The binder covers a largely helical face of an ISWI HAND domain-containing protein from vertebrates. Nonpolar and aromatic side chains line this surface, with charged residues and loops along its edges.

Target sequence: APRPPKQPNVQDFQFFPPRLFELLEKEILYYRKTIGYKVPRNPDLPNAAQAQKEEQLKIDEAEPLNDEELEEKEKLLTQVYIYSLYST

Starting minibinder, 88 residues: SAEEIAELGEEILELLERGEEAEEELPEAIERFIEKALEEAGSLSAKEQAAVMIMLFEAIRVPSRGASPEERRKAIKVIRFALEQMRS

Every structure and outcome here is a prediction, with no binding measurements behind it. Each variant is built on and compared with the reference, the best design so far. Changed residues are the binder's, and the residues they touch are the target's.

## Positions 56 and 85

Binder L56 rests on target L24, while Q85 grazes target S84. Are L56→M and Q85→R predicted to weaken or strengthen the association?

They strengthen it in the model, and this variant becomes the reference. M56 keeps L24, and R85 hydrogen-bonds to the backbone of S84 and S87. Arginine's reach and hydrogen-bond donors probably help, though neither change is tested alone.

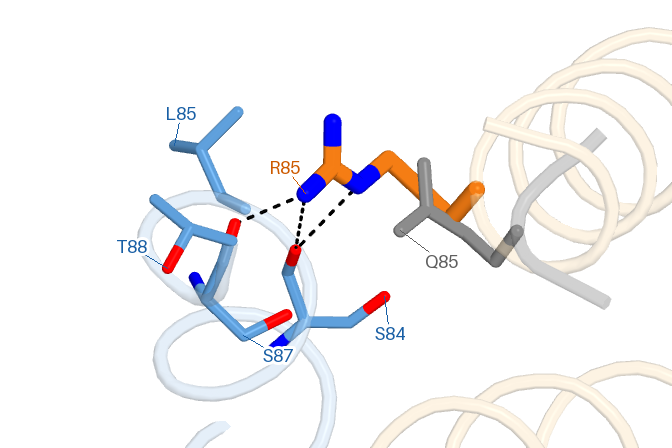
Q85→R beside target S84 and S87, with the old side chain gray, the new one orange and target residues blue. Dashes in these pictures mark polar contacts in a single prediction; the description keeps to bonds found in a majority of the models.

## Positions 56 and 60

M56 touches target L24, and I60 meets E27, I28 and Y31. Do M56→I and I60→Y make a better or worse predicted binder?

A far worse one. No reliable pose emerges, so crowding by the branched isoleucine or bulky tyrosine is only a guess.

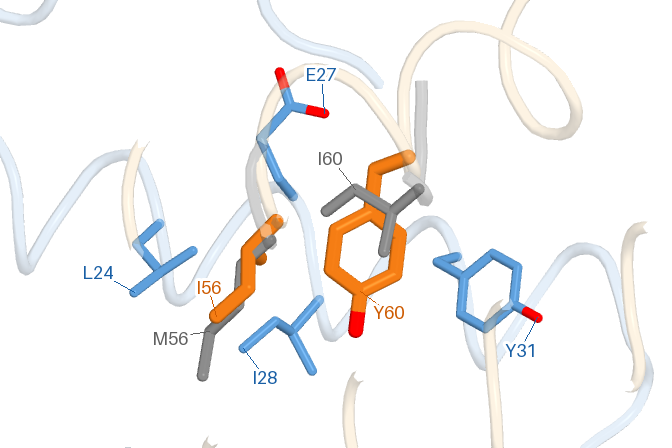
M56→I and I60→Y near target L24, E27, I28 and Y31.

## Positions 27 and 63

P27 brushes target Y31 and I35, and P63 lies against Y31. Are P27→I and P63→V an upgrade or a downgrade?

A predicted upgrade, and both carry forward. I27 packs against I35, V63 retains Y31, and binder M56 gains I28. Replacing prolines may steady the helices while improving nonpolar contact.

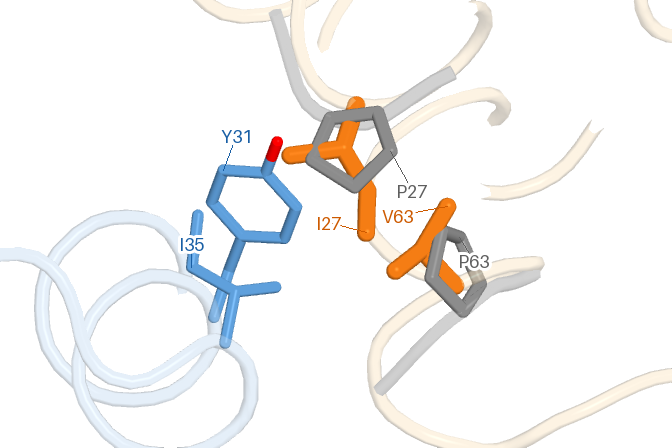
P27→I and P63→V beside target Y31 and I35.

## Positions 38, 46 and 57

L38 contacts target P8 and F13, A46 contacts F15 and Y83, and F57 sits among L20, L23, L24, E27, K73 and L77. Do L38→A, A46→V and F57→A loosen or tighten binding?

They loosen it greatly, by prediction. V46 keeps its partners, but A38 only skims Q7 and A57 retains just L77. Stripping away two large hydrophobic side chains is the likely cost.

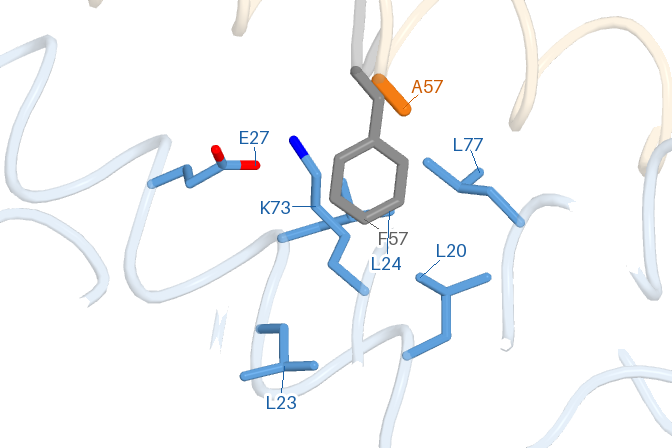
F57→A amid target L20, L23, L24, E27, K73 and L77.

## Positions 41, 49 and 52

A41, Q49 and V52 all touch target F13. A41 also meets D12, while Q49 hydrogen-bonds to D12's backbone and contacts F15 and F16. Is the binder better or worse with A41→S, Q49→R and V52→L?

Much worse, as modelled. S41 and L52 make no lasting contact, and R49 keeps only F15 and F16. All three leave F13, suggesting a poorer fit to this aromatic loop.

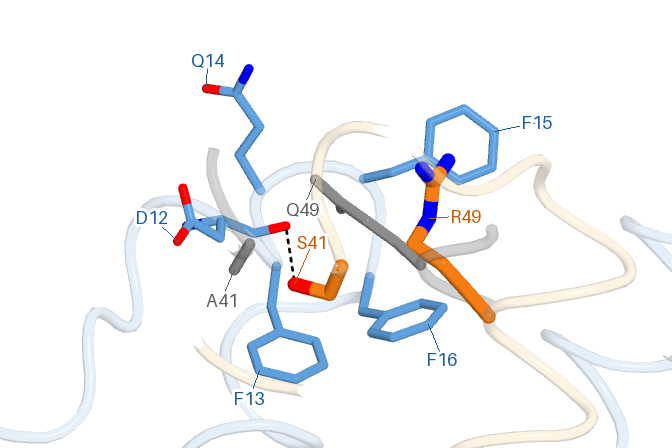
A41→S and Q49→R along the target loop from D12 to F16.

## Positions 53 and 57

M53 spans target F13, F16, L20, F21 and V80, and F57 nestles between L20, L24, L77 and their neighbors. Do M53→T and F57→Y upgrade or downgrade the design?

The prediction is a downgrade. T53 keeps only F21, while Y57 loses L23 but hydrogen-bonds to the backbone of L20 and L24. Burying hydroxyls in these oily surroundings may cost more than the bonds return.

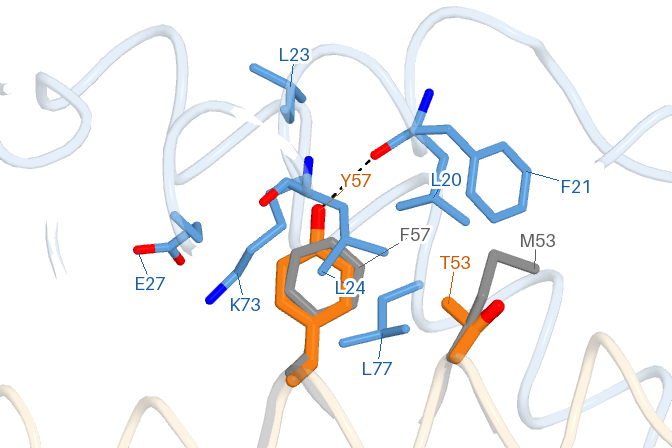
M53→T and F57→Y near target L20, F21, L24 and L77.

## Positions 30 and 85

I30 leans on target Y31, and R85 hydrogen-bonds to S84 and S87. Do I30→G and R85→E weaken or strengthen the association?

They are predicted to weaken it sharply. G30 scarcely reaches Y31, and E85 merely brushes target Y81 and L85. Glutamate cannot donate hydrogen bonds to backbone carbonyls, and glycine may loosen the helix.

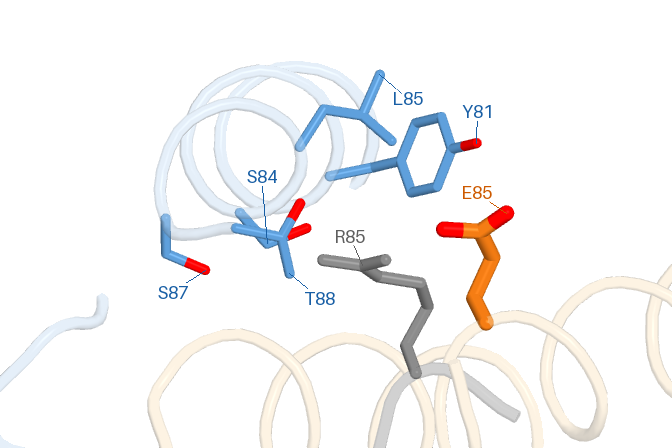
R85→E near target Y81, S84, L85 and S87.

## Positions 46 and 54

A46 touches target F15 and Y83, and I54 touches V80 and Y81. Would A46→M and I54→W give a better or worse binder?

A far worse one is expected. M46 adds F16, but W54 loses V80, and binder K47 and A50 lose T88 and Y83 respectively. The extra bulk may prop the surfaces apart.

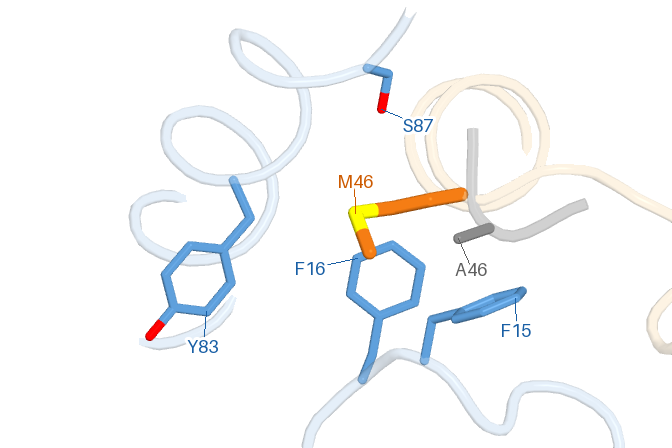
A46→M beside target F15, F16 and Y83.

## Positions 47 and 63

K47 rests on target T88 and hydrogen-bonds to its backbone, while V63 touches Y31. Is the variant with K47→Y and V63→K a step up or down?

A large computed step down. Both positions keep their partners, but the bond at 47 disappears and binder R85 trades S87 for T88. Disturbed hydrogen bonding may contribute, as may a charge on a nonpolar patch.

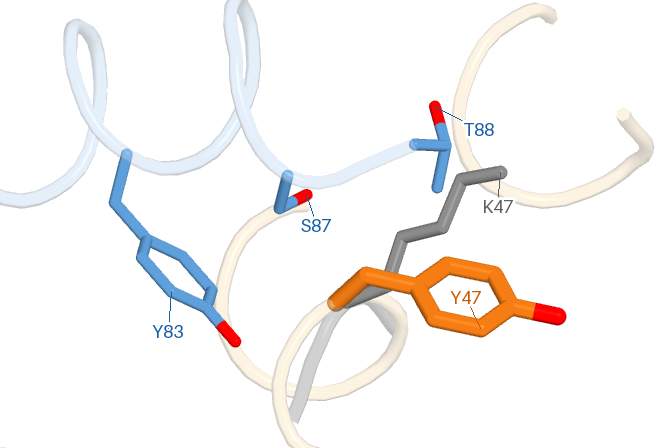
K47→Y near target Y83, S87 and T88.

## Positions 47, 50 and 61

K47 bonds to target T88, A50 lies against F16 and Y83, and R61 grazes K73. Do K47→N, A50→F and R61→W reduce or increase affinity?

Predicted affinity falls steeply. Yet N47 bonds to S87 and T88, F50 adds F15, V80 and S84, and W61 reaches L70. Binder M53 loses F13 and F21, hinting that the larger ring at 50 displaces neighboring packing.

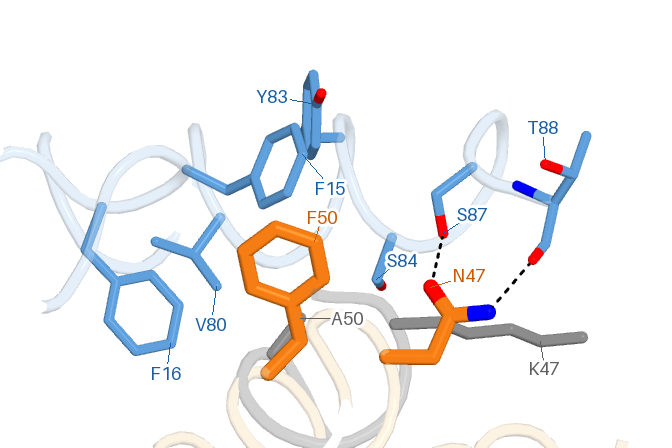
K47→N and A50→F among target F15, F16, Y83, S87 and T88.

## Positions 34 and 38

I34 contacts target Y31, and L38 covers P8 and F13. Do I34→V and L38→S leave a better or worse binder?

Worse, according to the prediction. V34 switches to I28, and S38 hardly touches P8. The shorter side chains probably leave the target's rings less well covered.

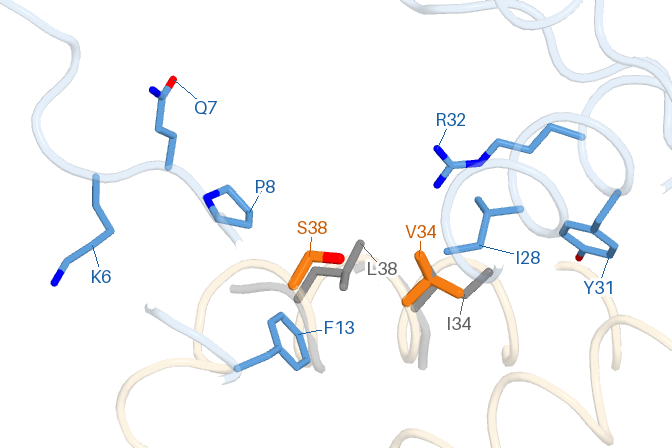
I34→V and L38→S near target P8, F13, I28 and Y31.

## Positions 38 and 49

L38 meets target P8 and F13, while Q49 touches F13, F15 and F16 and bonds to D12. Are L38→E and Q49→A an upgrade or a downgrade?

A major predicted downgrade. The binder shifts, leaving E38 without a stable partner and A49 just grazing I28. Charge at one site and lost reach at the other plausibly release the loop.

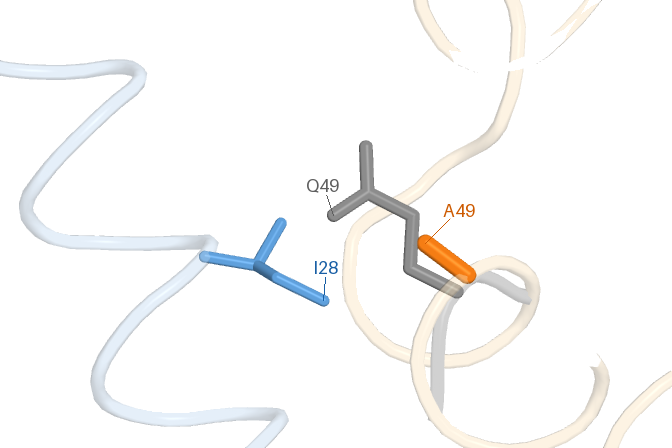
Q49→A near target I28, with the old binder laid onto the new pose.

## Positions 30 and 60

I30 and I60 both touch target Y31, and I60 also meets E27 and I28. Do I30→V and I60→F weaken or strengthen binding?

Modelled binding weakens greatly. V30 lets go of Y31, and although F60 keeps its partners, binder M56 loses I28. Valine may be too short and phenylalanine too wide.

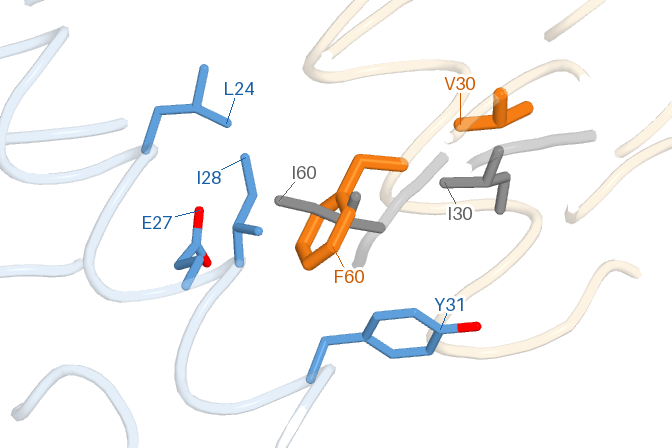
I30→V and I60→F around target E27, I28 and Y31.

## Positions 56 and 65

M56 lies on target L24 and I28, while R65 forms a salt bridge with E27 and sits near the like-charged K73. Is the binder better or worse after M56→W and R65→Q?

It is predicted to be far worse. Without a trustworthy pose, contacts cannot explain why; tryptophan's bulk and the removed charge are both candidates.

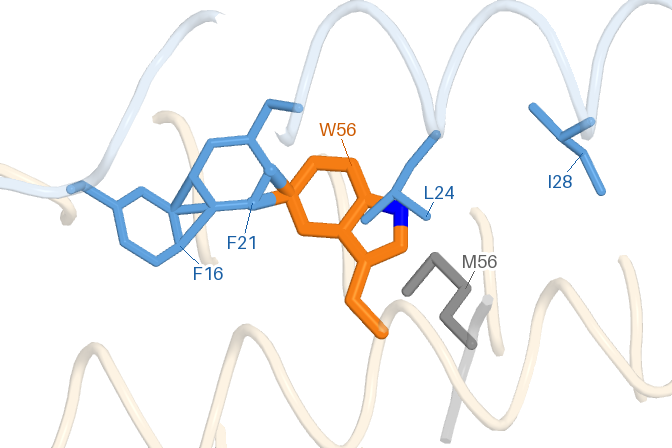
M56→W near target F16, F21, L24 and I28.

## Positions 27 and 49

I27 touches target I35, and Q49 lines the loop from D12 to F16. Do I27→E and Q49→A move the design up or down?

Down, in the prediction. E27 keeps I35 and gains a backbone hydrogen bond with target Y31. A49 holds F13 and F16 but loses F15 and the D12 bond, which may outweigh that gain.

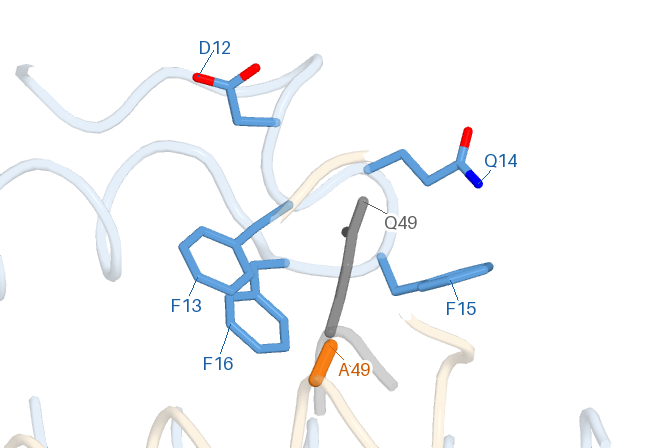
Q49→A beside target D12, F13, F15 and F16.

## Positions 31 and 85

E31 forms a salt bridge with target R32 and touches I35 and Y37, while R85 bonds to S84 and S87. Do E31→L and R85→I weaken or strengthen the association?

They are expected to weaken it. L31 keeps I35 and Y37, and I85 rests on S84, but the salt bridge and hydrogen bonds vanish. These edge sites appear to prefer polar partners.

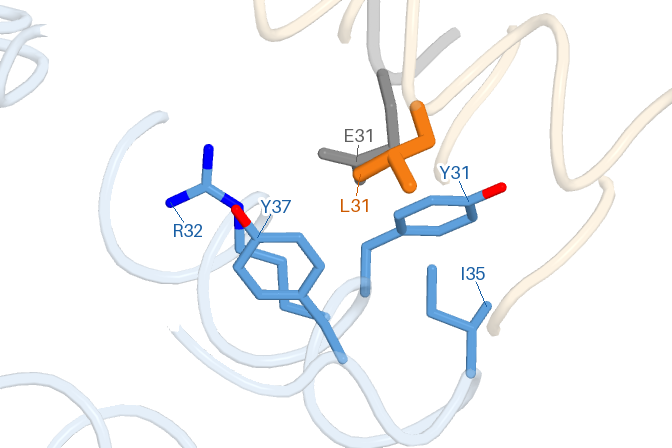
E31→L beside target R32, I35 and Y37.

## Positions 53, 58 and 75

M53 reaches target F13, F16, L20, F21 and V80, whereas E58 and A75 have no consistent partners. Do M53→V, E58→K and A75→V make a better or worse binder?

A better one, as computed, and it becomes the reference. V53 keeps only F21, K58 brushes L77, and V75 stays off the target, so these contacts do not explain the gain. Valine touches the same residue threonine did, so lost packing at 53 is unlikely to explain that earlier result by itself.

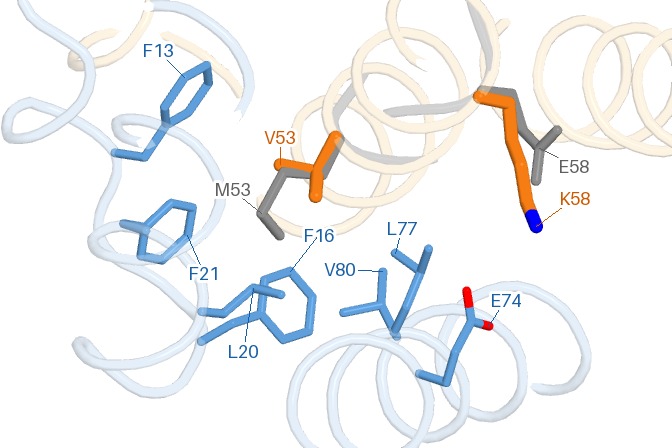
M53→V and E58→K near target F21, E74 and L77.

## What the target favors

The best design carries P27→I, M53→V, L56→M, E58→K, P63→V, A75→V and Q85→R. It is predicted to bind far better than the start, with a confidently modelled interface.

Its sequence: SAEEIAELGEEILELLERGEEAEEELIEAIERFIEKALEEAGSLSAKEQAAVVIMMFKAIRVVSRGASPEERRKVIKVIRFALERMRS

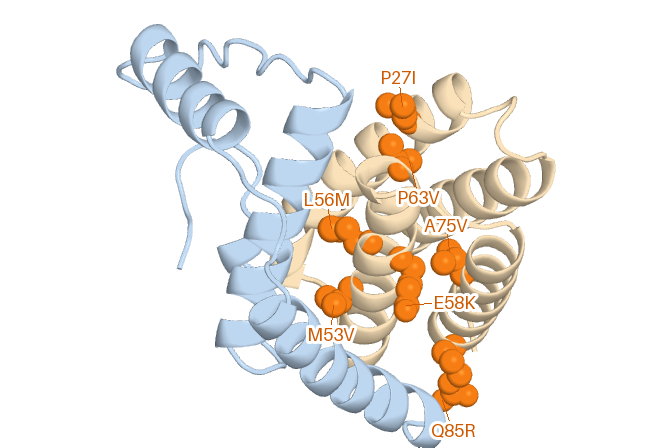
The final complex, with the target pale blue, the binder pale orange and side chains that differ from the start as orange spheres.

The predictions favor a fitted hydrophobic center, although changes always come in groups and individual roles remain inferences. Binder F57 fills the site around target L20, L24 and L77, with flexible M56 on L24 and I28, and I54 on V80 and Y81. Aliphatic binder residues at 27, 30, 34, 60 and 63 cover target Y31 and I35. Binder L38, A41, Q49 and V52 hold the F13 loop, while small A46 and A50 sit against target Y83.

At the edges, the predictions favor an acid at binder position 31 facing target R32, and arginine at 85 donating hydrogen bonds to target S84 and S87. They disfavor variants that enlarge 46, 50, 54 or 60, put tryptophan at 56, shrink 30, 38 or 57, or bring polar groups into the nonpolar patches. Extra contacts alone do not ensure a better predicted binder.